Scientist: The target is a DUF4468 domain-containing protein from Bacteroides: MKKILLILMLFTPIITWGQKSDLIKFLDACKTFEFEESKEIISKYSFNLGNMYDLLNYEEPTSILFDTDTLNIKGYKAIINCKIKNKAGQYIDKKMIVVMYLNKENSLWCVEMFREATDPNKEYKISKQDVDSGKFYTKKQYVYRNLAYWAISSGKLNEAIKYMNIAEEEAAKVNDTKFNIDSQKEVLRKII

The starting minibinder is: MTEMEEFVLSYARQLTDDPEIVFLKSEPAHPRFPQLFNVYFRHSDGRESRWLADVEYATIQQVG

Predicted complex (target, then binder):
């Protein structure tokens, strides 16, 4: 009994308290706006390095303050209030949506999506209309994965599962063995 | 225009509800990340905008 519990603890990721710590490390690396100094840390805690470039583009920002004290993490998703200081010395309030998953290869929580909280229903409509009309400007597995994330953000969880399954099917058709969405599906199954 | 540029233009027009947006140029966003592109538009009111496209993650975001 004790040995089995210890073995389970060794193979069970430390999800709740490790997740916040990993997210804070990503946020700390982003706030410097020093991409070349931060890129190794960001690549460790983010699946997509483009997540940093969004922050670089707000009217030539000079600093950012993330409100990590009131950080609200619900499974795979977090909402973060921040203040971005522009070159005119003005703070611009922003609310960011973070989607993150456990990277099975290094057992760290990595950011998949990091973007300003916008109108998720409009984003879902646009993405779905493009898919329905057969418009894929990049690999289909990536497009369907993105559509699933917009479905989640707009509260359409059953549709998100459908699109994740389609993304996996599309990846299989082209033998993309590096495409893995298992962690995202696992988190989503727990909240349906 | 390339297929990517046309797609980002269509996206920007839909997201902003401005069908008069016109394409100006695109360029790689960073030499170390060939999947990232900056795409530039002029809006109906004369403002210019910059959008970041990630063709590996299928994301498009206005960034300027």
């Amino acid at each position: 009994m004790k040995k089995i519990l210890l073995i389970l603890m060794l193979f069970t990721p430390i999800i709740t308290w490790g997740q916040k710590s990993d997210l804070i490390k990503f946020l700390d690396a982003c706030k410097t706006f020093e991409f070349e100094e931060s890129k190794e840390i960001i690549s460790k805690y983010s699946f997509n390095l483009g997540n940093m470039y969004d922050l670089l583009n707000y009217e030539e920002p000079t600093s950012i303050l993330f409100d990590t004290d009131t950080l609200n993490i619900k499974g795979y998703k977090a909402i973060i209030n921040c203040k971005i200081k522009n070159k005119a010395g003005q703070y611009i309030d922003k609310k960011m949506i973070v989607v993150m998953y456990l990277n099975k290869e290094n057992s760290l929580w990595c950011v998949e999506m990091f973007r300003e909280a916008t109108d998720p229903n409009k984003e879902y409509k646009i993405s779905k209309q493009d898919v329905d009309s057969g418009k894929f400007y990049t690999k289909k597995q990536y497009v369907y994965r993105n559509l699933a994330y917009w479905a989640i953000s707009s509260g359409k969880l059953n549709e998100a599962i459908k699109y994740m399954n389609i993304a996996e099917e599309e990846a299989a058709k082209v033998n993309d063995t590096k495409f893995n969405i298992d962690s995202q599906k696992e988190v989503l199954r727990k909240i349906i | 225009m390339t297929e990517m540029e046309e797609f980002v233009l269509s996206y920007a027009r839909q997201l902003t509800d401005d069908p008069e947006i016109v394409f100006l140029k695109s360029e790689p966003a960073h030499p170390r990340f060939p999947q990232l592109f900056n795409v530039y538009f002029r809006h109906s009111d004369g403002r210019e905008s910059r959008w970041l496209a990630d063709v590996e993650y299928a994301t498009i975001q206005q960034v300027g």

Colleague: All structures and binding outcomes here are computed predictions, not assay measurements.

Scientist: What do Asp54Ile in binder strand 3, and Ala58Gly and Val63Arg in strand 4, do?

Colleague: The start has no reliable pose to read contacts from. This design ranks worse and is also unplaced, leaving the drop unexplained.

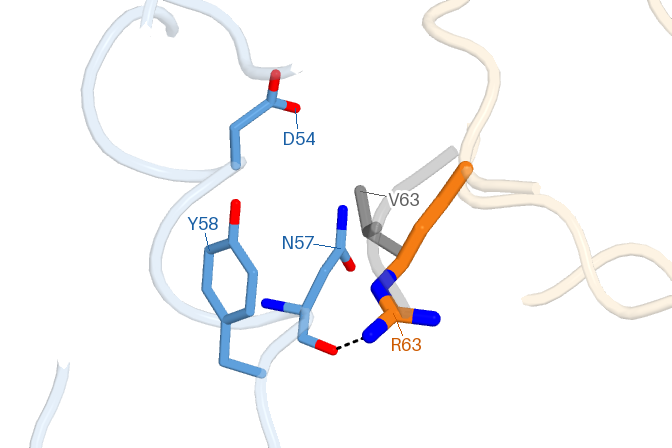
Val63Arg is shown with target Asp54, Asn57 and Tyr58 (old side chain gray, new orange, target residues blue). Each close-up shows one of several predicted models, with close polar atoms joined by dashes; a bond that most other predictions lack is treated as absent in the text.

Scientist: And Phe7Tyr in helix 1, loop mutation His30Gly and Ala53Val in strand 3?

Colleague: This ranks better than the start, and all three carry forward. Tyr7 packs against target Asp130, Lys135 and Tyr137 and hydrogen-bonds to Asp130. Val53 grazes target Tyr137, and Gly30 makes no lasting contact. The hydroxyl may help, but its contribution isn't isolated.

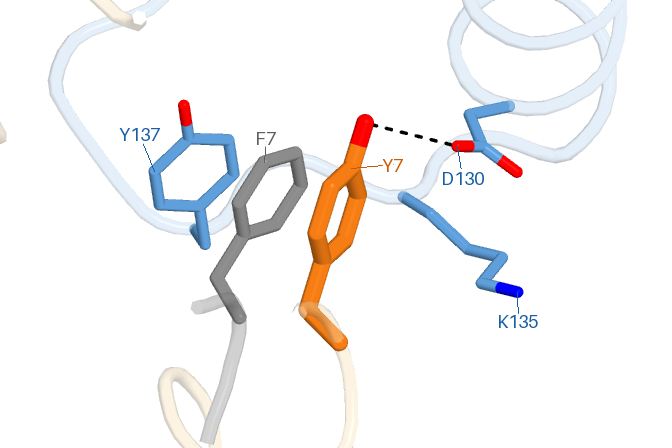
Phe7Tyr is shown with target Asp130, Lys135 and Tyr137.

Scientist: What about Leu52Phe, Asp54Ile and Ile60Val in the strands?

Colleague: Binder Leu52 and Asp54 sit by the target's Asp54, and Ile60 against target Tyr137. The design ranks far worse, with no dependable pose. Altered packing may outweigh any relief of charge repulsion.

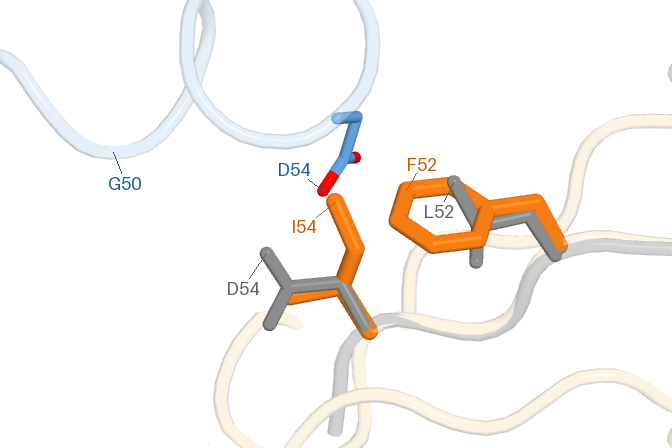
Leu52Phe and Asp54Ile are overlaid on the earlier pose, with target Gly50 and Asp54.

Scientist: How about Glu3Pro, Tyr7Phe and Phe33Tyr?

Colleague: Helical Glu3 brushes target Phe136, Tyr7 bonds to target Asp130, and loop residue Phe33 meets target Tyr53. The design ranks lower and its placement becomes uncertain. Proline could disturb the helix, though any of the three might contribute.

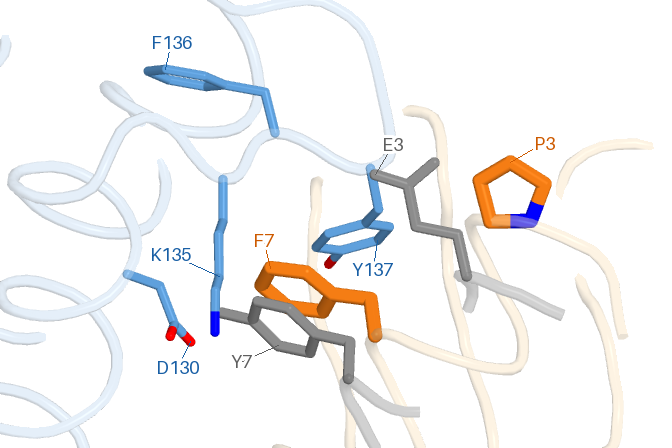
Tyr7Phe and Glu3Pro are shown with target Asp130, Phe136 and Tyr137.

Scientist: And Leu15Asp with Tyr57Asp?

Colleague: Helical Leu15 rests on target Lys122 and Ile126, and loop residue Tyr57 on target Asn48 and Arg145. The pair greatly underperforms in silico, without a trustworthy pose. Short, charged aspartates probably cannot replace that packing.

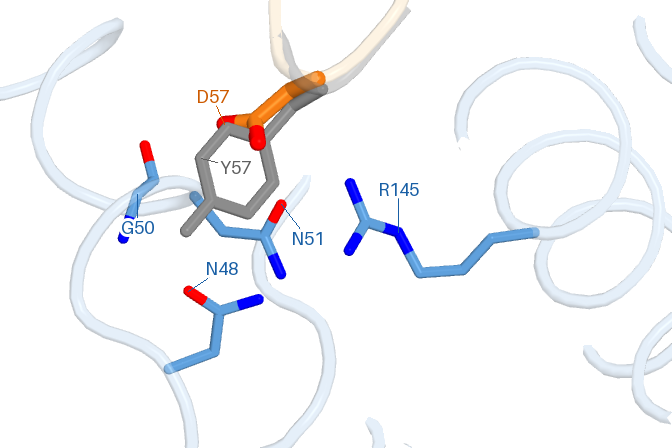
Tyr57Asp is overlaid on the earlier pose, with target Asn48 and Arg145.

Scientist: What of Glu3Met and Gln14Asn, both in helix 1?

Colleague: Glu3 skims target Phe136, while Gln14 lies against target Ile126 and has a backbone hydrogen bond to Lys122. The design ranks worse and cannot be placed reliably. Asparagine may be too short to cover Ile126.

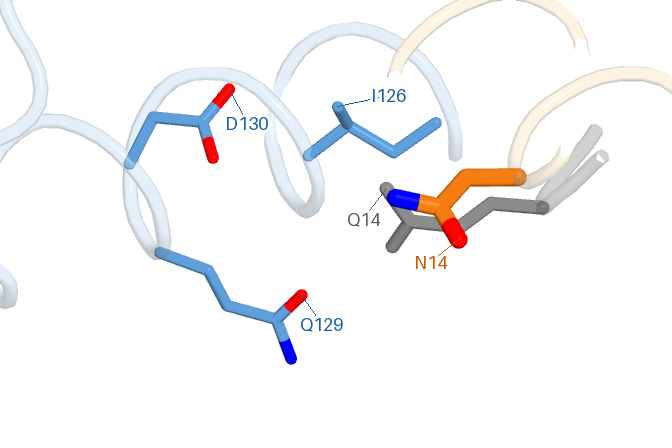
Gln14Asn is shown with target Ile126, Gln129 and Asp130.

Scientist: And Gln14Arg with Val22Thr?

Colleague: Gln14 has those same contacts, and Val22, in strand 1, has no steady partner. Ranking far better, this becomes the best design so far. Arg14 keeps glutamine's contacts and adds a salt bridge to target Asp130, while binder Leu52 and Asp54 leave target Asp54. Thr22 stays off the interface, so arginine's reach and charge are the likelier cause, though untested alone.

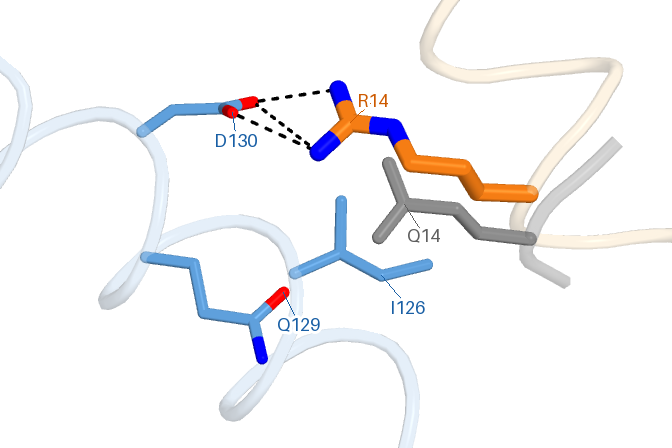
Gln14Arg is shown with target Ile126, Gln129 and Asp130.

Scientist: What happens with Tyr7Val, Asp17Lys and Asp54Gln?

Colleague: Tyr7 touches target Asp130 and Tyr137, loop residue Asp17 pairs with target Lys122, and binder Asp54 is unengaged. The design ranks far lower and lacks a convincing pose. Plausibly, valine sacrifices the ring's packing while lysine turns a salt bridge into repulsion.

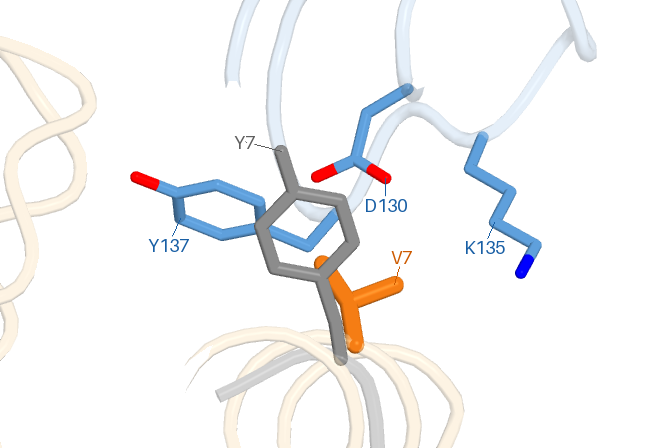
Tyr7Val is shown with target Asp130, Lys135 and Tyr137.

Scientist: And Arg32Lys, Leu36Phe and Val63Ile?

Colleague: Loop residue Arg32 has no stable contact, Leu36 in strand 2 meets target Tyr53, and Val63 meets target Tyr58. The ranking is about unchanged, so none is kept. Phe36 still meets Tyr53, Lys32 grazes target Glu34, and Ile63 grazes target Asn57 and Glu59. These positions seem to tolerate similar chemistry.

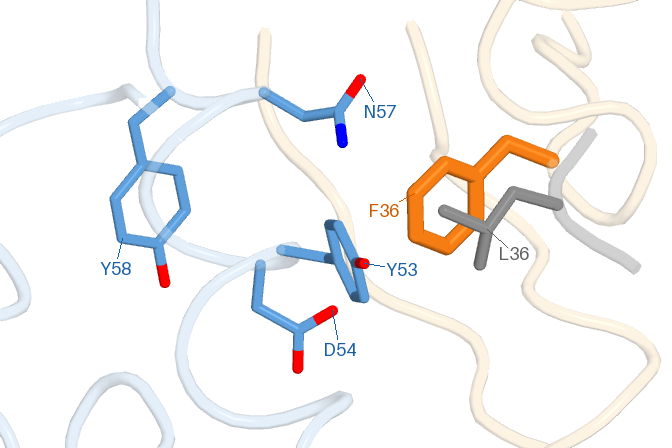
Leu36Phe is shown with target Tyr53, Asp54, Asn57 and Tyr58.

Scientist: How do Leu15Met, Arg32Lys and Gln61Arg fare?

Colleague: Leu15 nestles against target Lys122, Glu123 and Ile126, Arg32 is free, and Gln61 in strand 4 touches target Arg115. The design ranks about level and is set aside. The pose shifts, but Met15 preserves leucine's contacts, probably because it is similarly hydrophobic. Lys32 stays free, and Arg61 makes only glancing contacts.

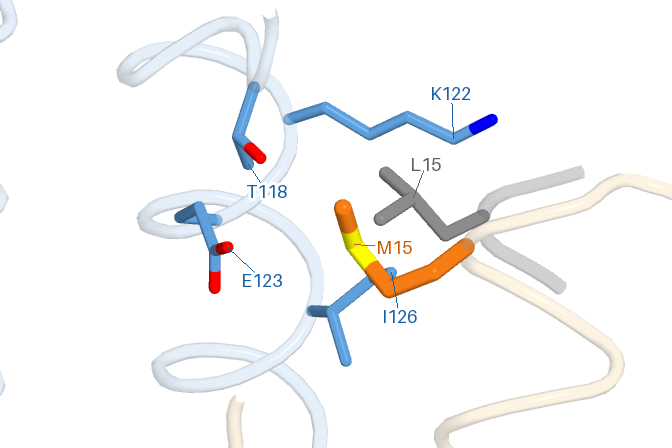
Leu15Met is shown with target Lys122, Glu123 and Ile126.

Scientist: What about Arg14Trp and Val55Leu?

Colleague: Arg14 bridges to target Asp130, and loop residue Val55 has a backbone hydrogen bond to target Thr138. This ranks far worse, with its pose in doubt. Tryptophan cannot form that salt bridge, a likely cost, although leucine may also disturb the loop.

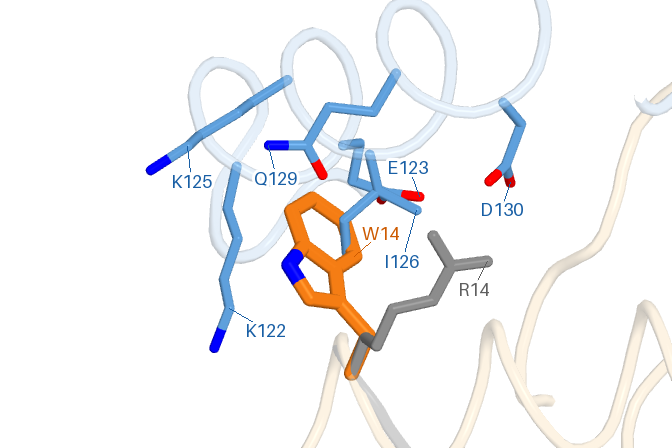
Arg14Trp is overlaid on the earlier pose, with target Lys122, Ile126 and Asp130.

Scientist: And Tyr7Phe, Glu48Ile and Thr59Tyr?

Colleague: Tyr7 hydrogen-bonds to target Asp130, Glu48 in strand 3 is unengaged, and Thr59 in strand 4 brushes target Arg115 and its surroundings. The ranking hardly moves, so the best design so far stands. Phe7 keeps the packing without the bond, and Ile48 stays free. Tyr59 lies against target Arg115 and Trp150, with a backbone hydrogen bond to Tyr137. Either Tyr7's hydroxyl is dispensable here or the new contacts compensate.

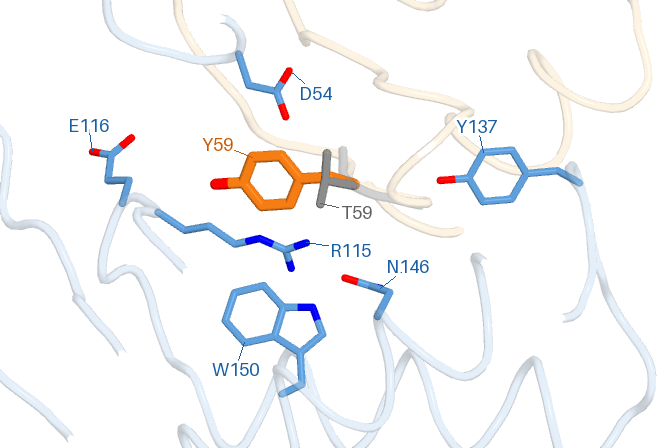
Thr59Tyr is shown with target Arg115, Tyr137 and Trp150.

Scientist: What do Val53Glu, Tyr57Glu and Ala58Met do?

Colleague: Val53 skims target Tyr137, and Tyr57 leans on target Asn48 and Arg145. Ala58 tucks against target Tyr142, Val143 and Asn146, with backbone hydrogen bonds to Tyr137 and Asn146. The design underperforms heavily in silico. Glu57 gains a salt bridge to Arg145, but Glu53 disengages, Met58 loses both bonds, and binder Val55 and Ile60 lose their contacts. Methionine is probably too large for alanine's niche.

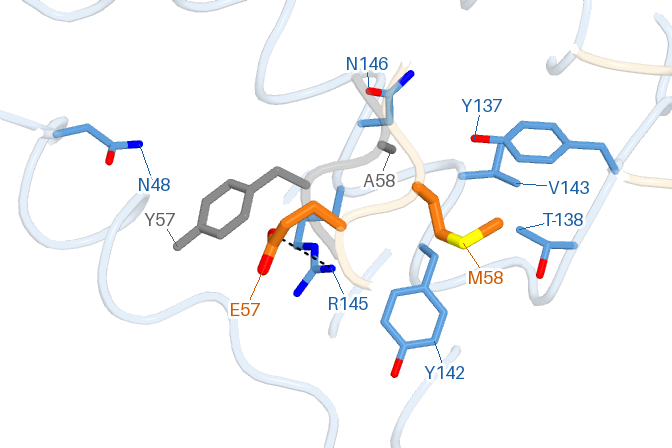
Ala58Met and Tyr57Glu are shown with target Tyr137, Tyr142, Arg145 and Asn146.

Scientist: And Phe33Arg, Leu52Thr and Glu56Asp?

Colleague: Phe33 touches target Tyr53, and Leu52 target Tyr58. Loop residue Glu56 rests on target Tyr142, with a backbone hydrogen bond to Arg145. This design ranks higher, and all three are kept. Asp56 retains both contacts, Arg33 and Thr52 disengage, and in the shifted pose binder Met4 reaches target Tyr137. The contacts don't clearly explain the gain.

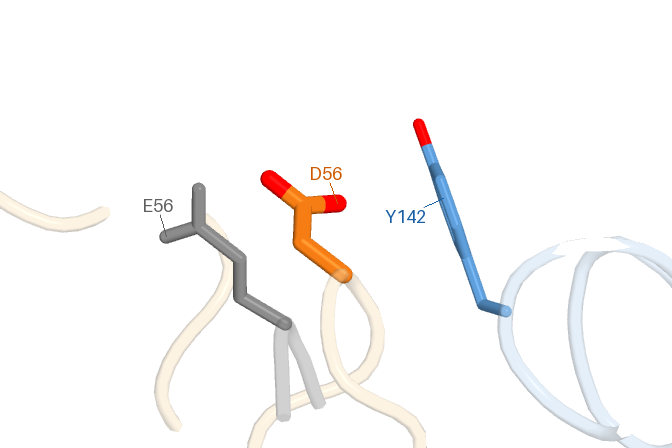
Glu56Asp is shown with target Tyr142.

Scientist: How about Leu15Trp, Val55Ser and Ala58Asp?

Colleague: Leu15 sits on the target helix around Ile126, Val55 bonds to target Thr138, and Ala58 fills its niche. The result ranks far lower. The pose moves and Trp15 additionally reaches target Thr118 and Asp119, but Ser55 and Asp58 lose hold. Aspartate's size and charge probably suit that niche poorly.

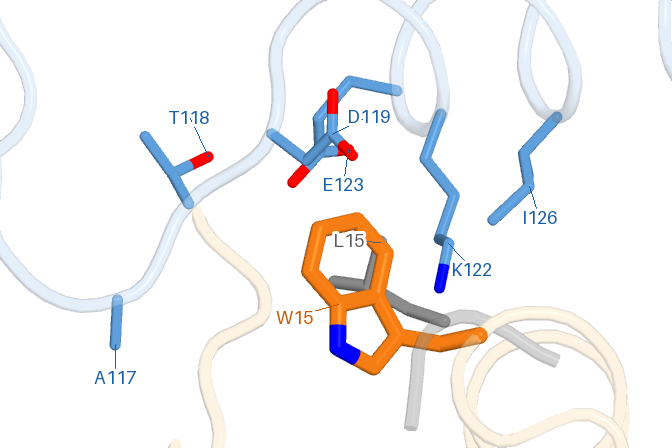
Leu15Trp is shown with target Thr118, Asp119, Lys122 and Ile126.

Scientist: Which design is best overall?

Colleague: The one combining Phe7Tyr, Gln14Arg, Val22Thr, His30Gly, Phe33Arg, Leu52Thr, Ala53Val and Glu56Asp. It ranks far better than the start and has a confidently predicted interface: MTEMEEYVLSYARRLTDDPEITFLKSEPAGPRRPQLFNVYFRHSDGRESRWTVDVDYATIQQVG

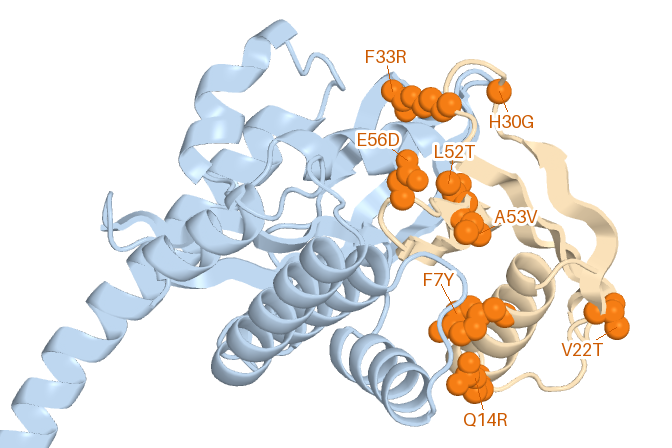
The final complex shows the target in pale blue, the binder in pale orange and mutated side chains as orange spheres.

Scientist: So what does this target want from a binder?

Colleague: The predictions favor two contact patches, though mutations always came in groups, so individual preferences are inferred. Along and just after helix 1, they favor an aromatic ring at 7 against target Tyr137, arginine at 14 for target Asp130, leucine or methionine at 15 against target Ile126, and aspartate at 17 for target Lys122. Binder Met4 and Tyr11 add packing, with Tyr11 also hydrogen-bonding to target Glu123.

In the second patch, binder Val55, Asp56 and Ala58 make backbone hydrogen bonds to target Thr138, Arg145, Tyr137 and Asn146. Here the predictions favor small alanine at 58, with Tyr57, Ile60 and Gln61 packing against target Arg145, Tyr137 and Arg115, respectively. They argue against bulk or charge at 58, acids at 15 or 57, a small side chain at 7, and breaking either salt bridge.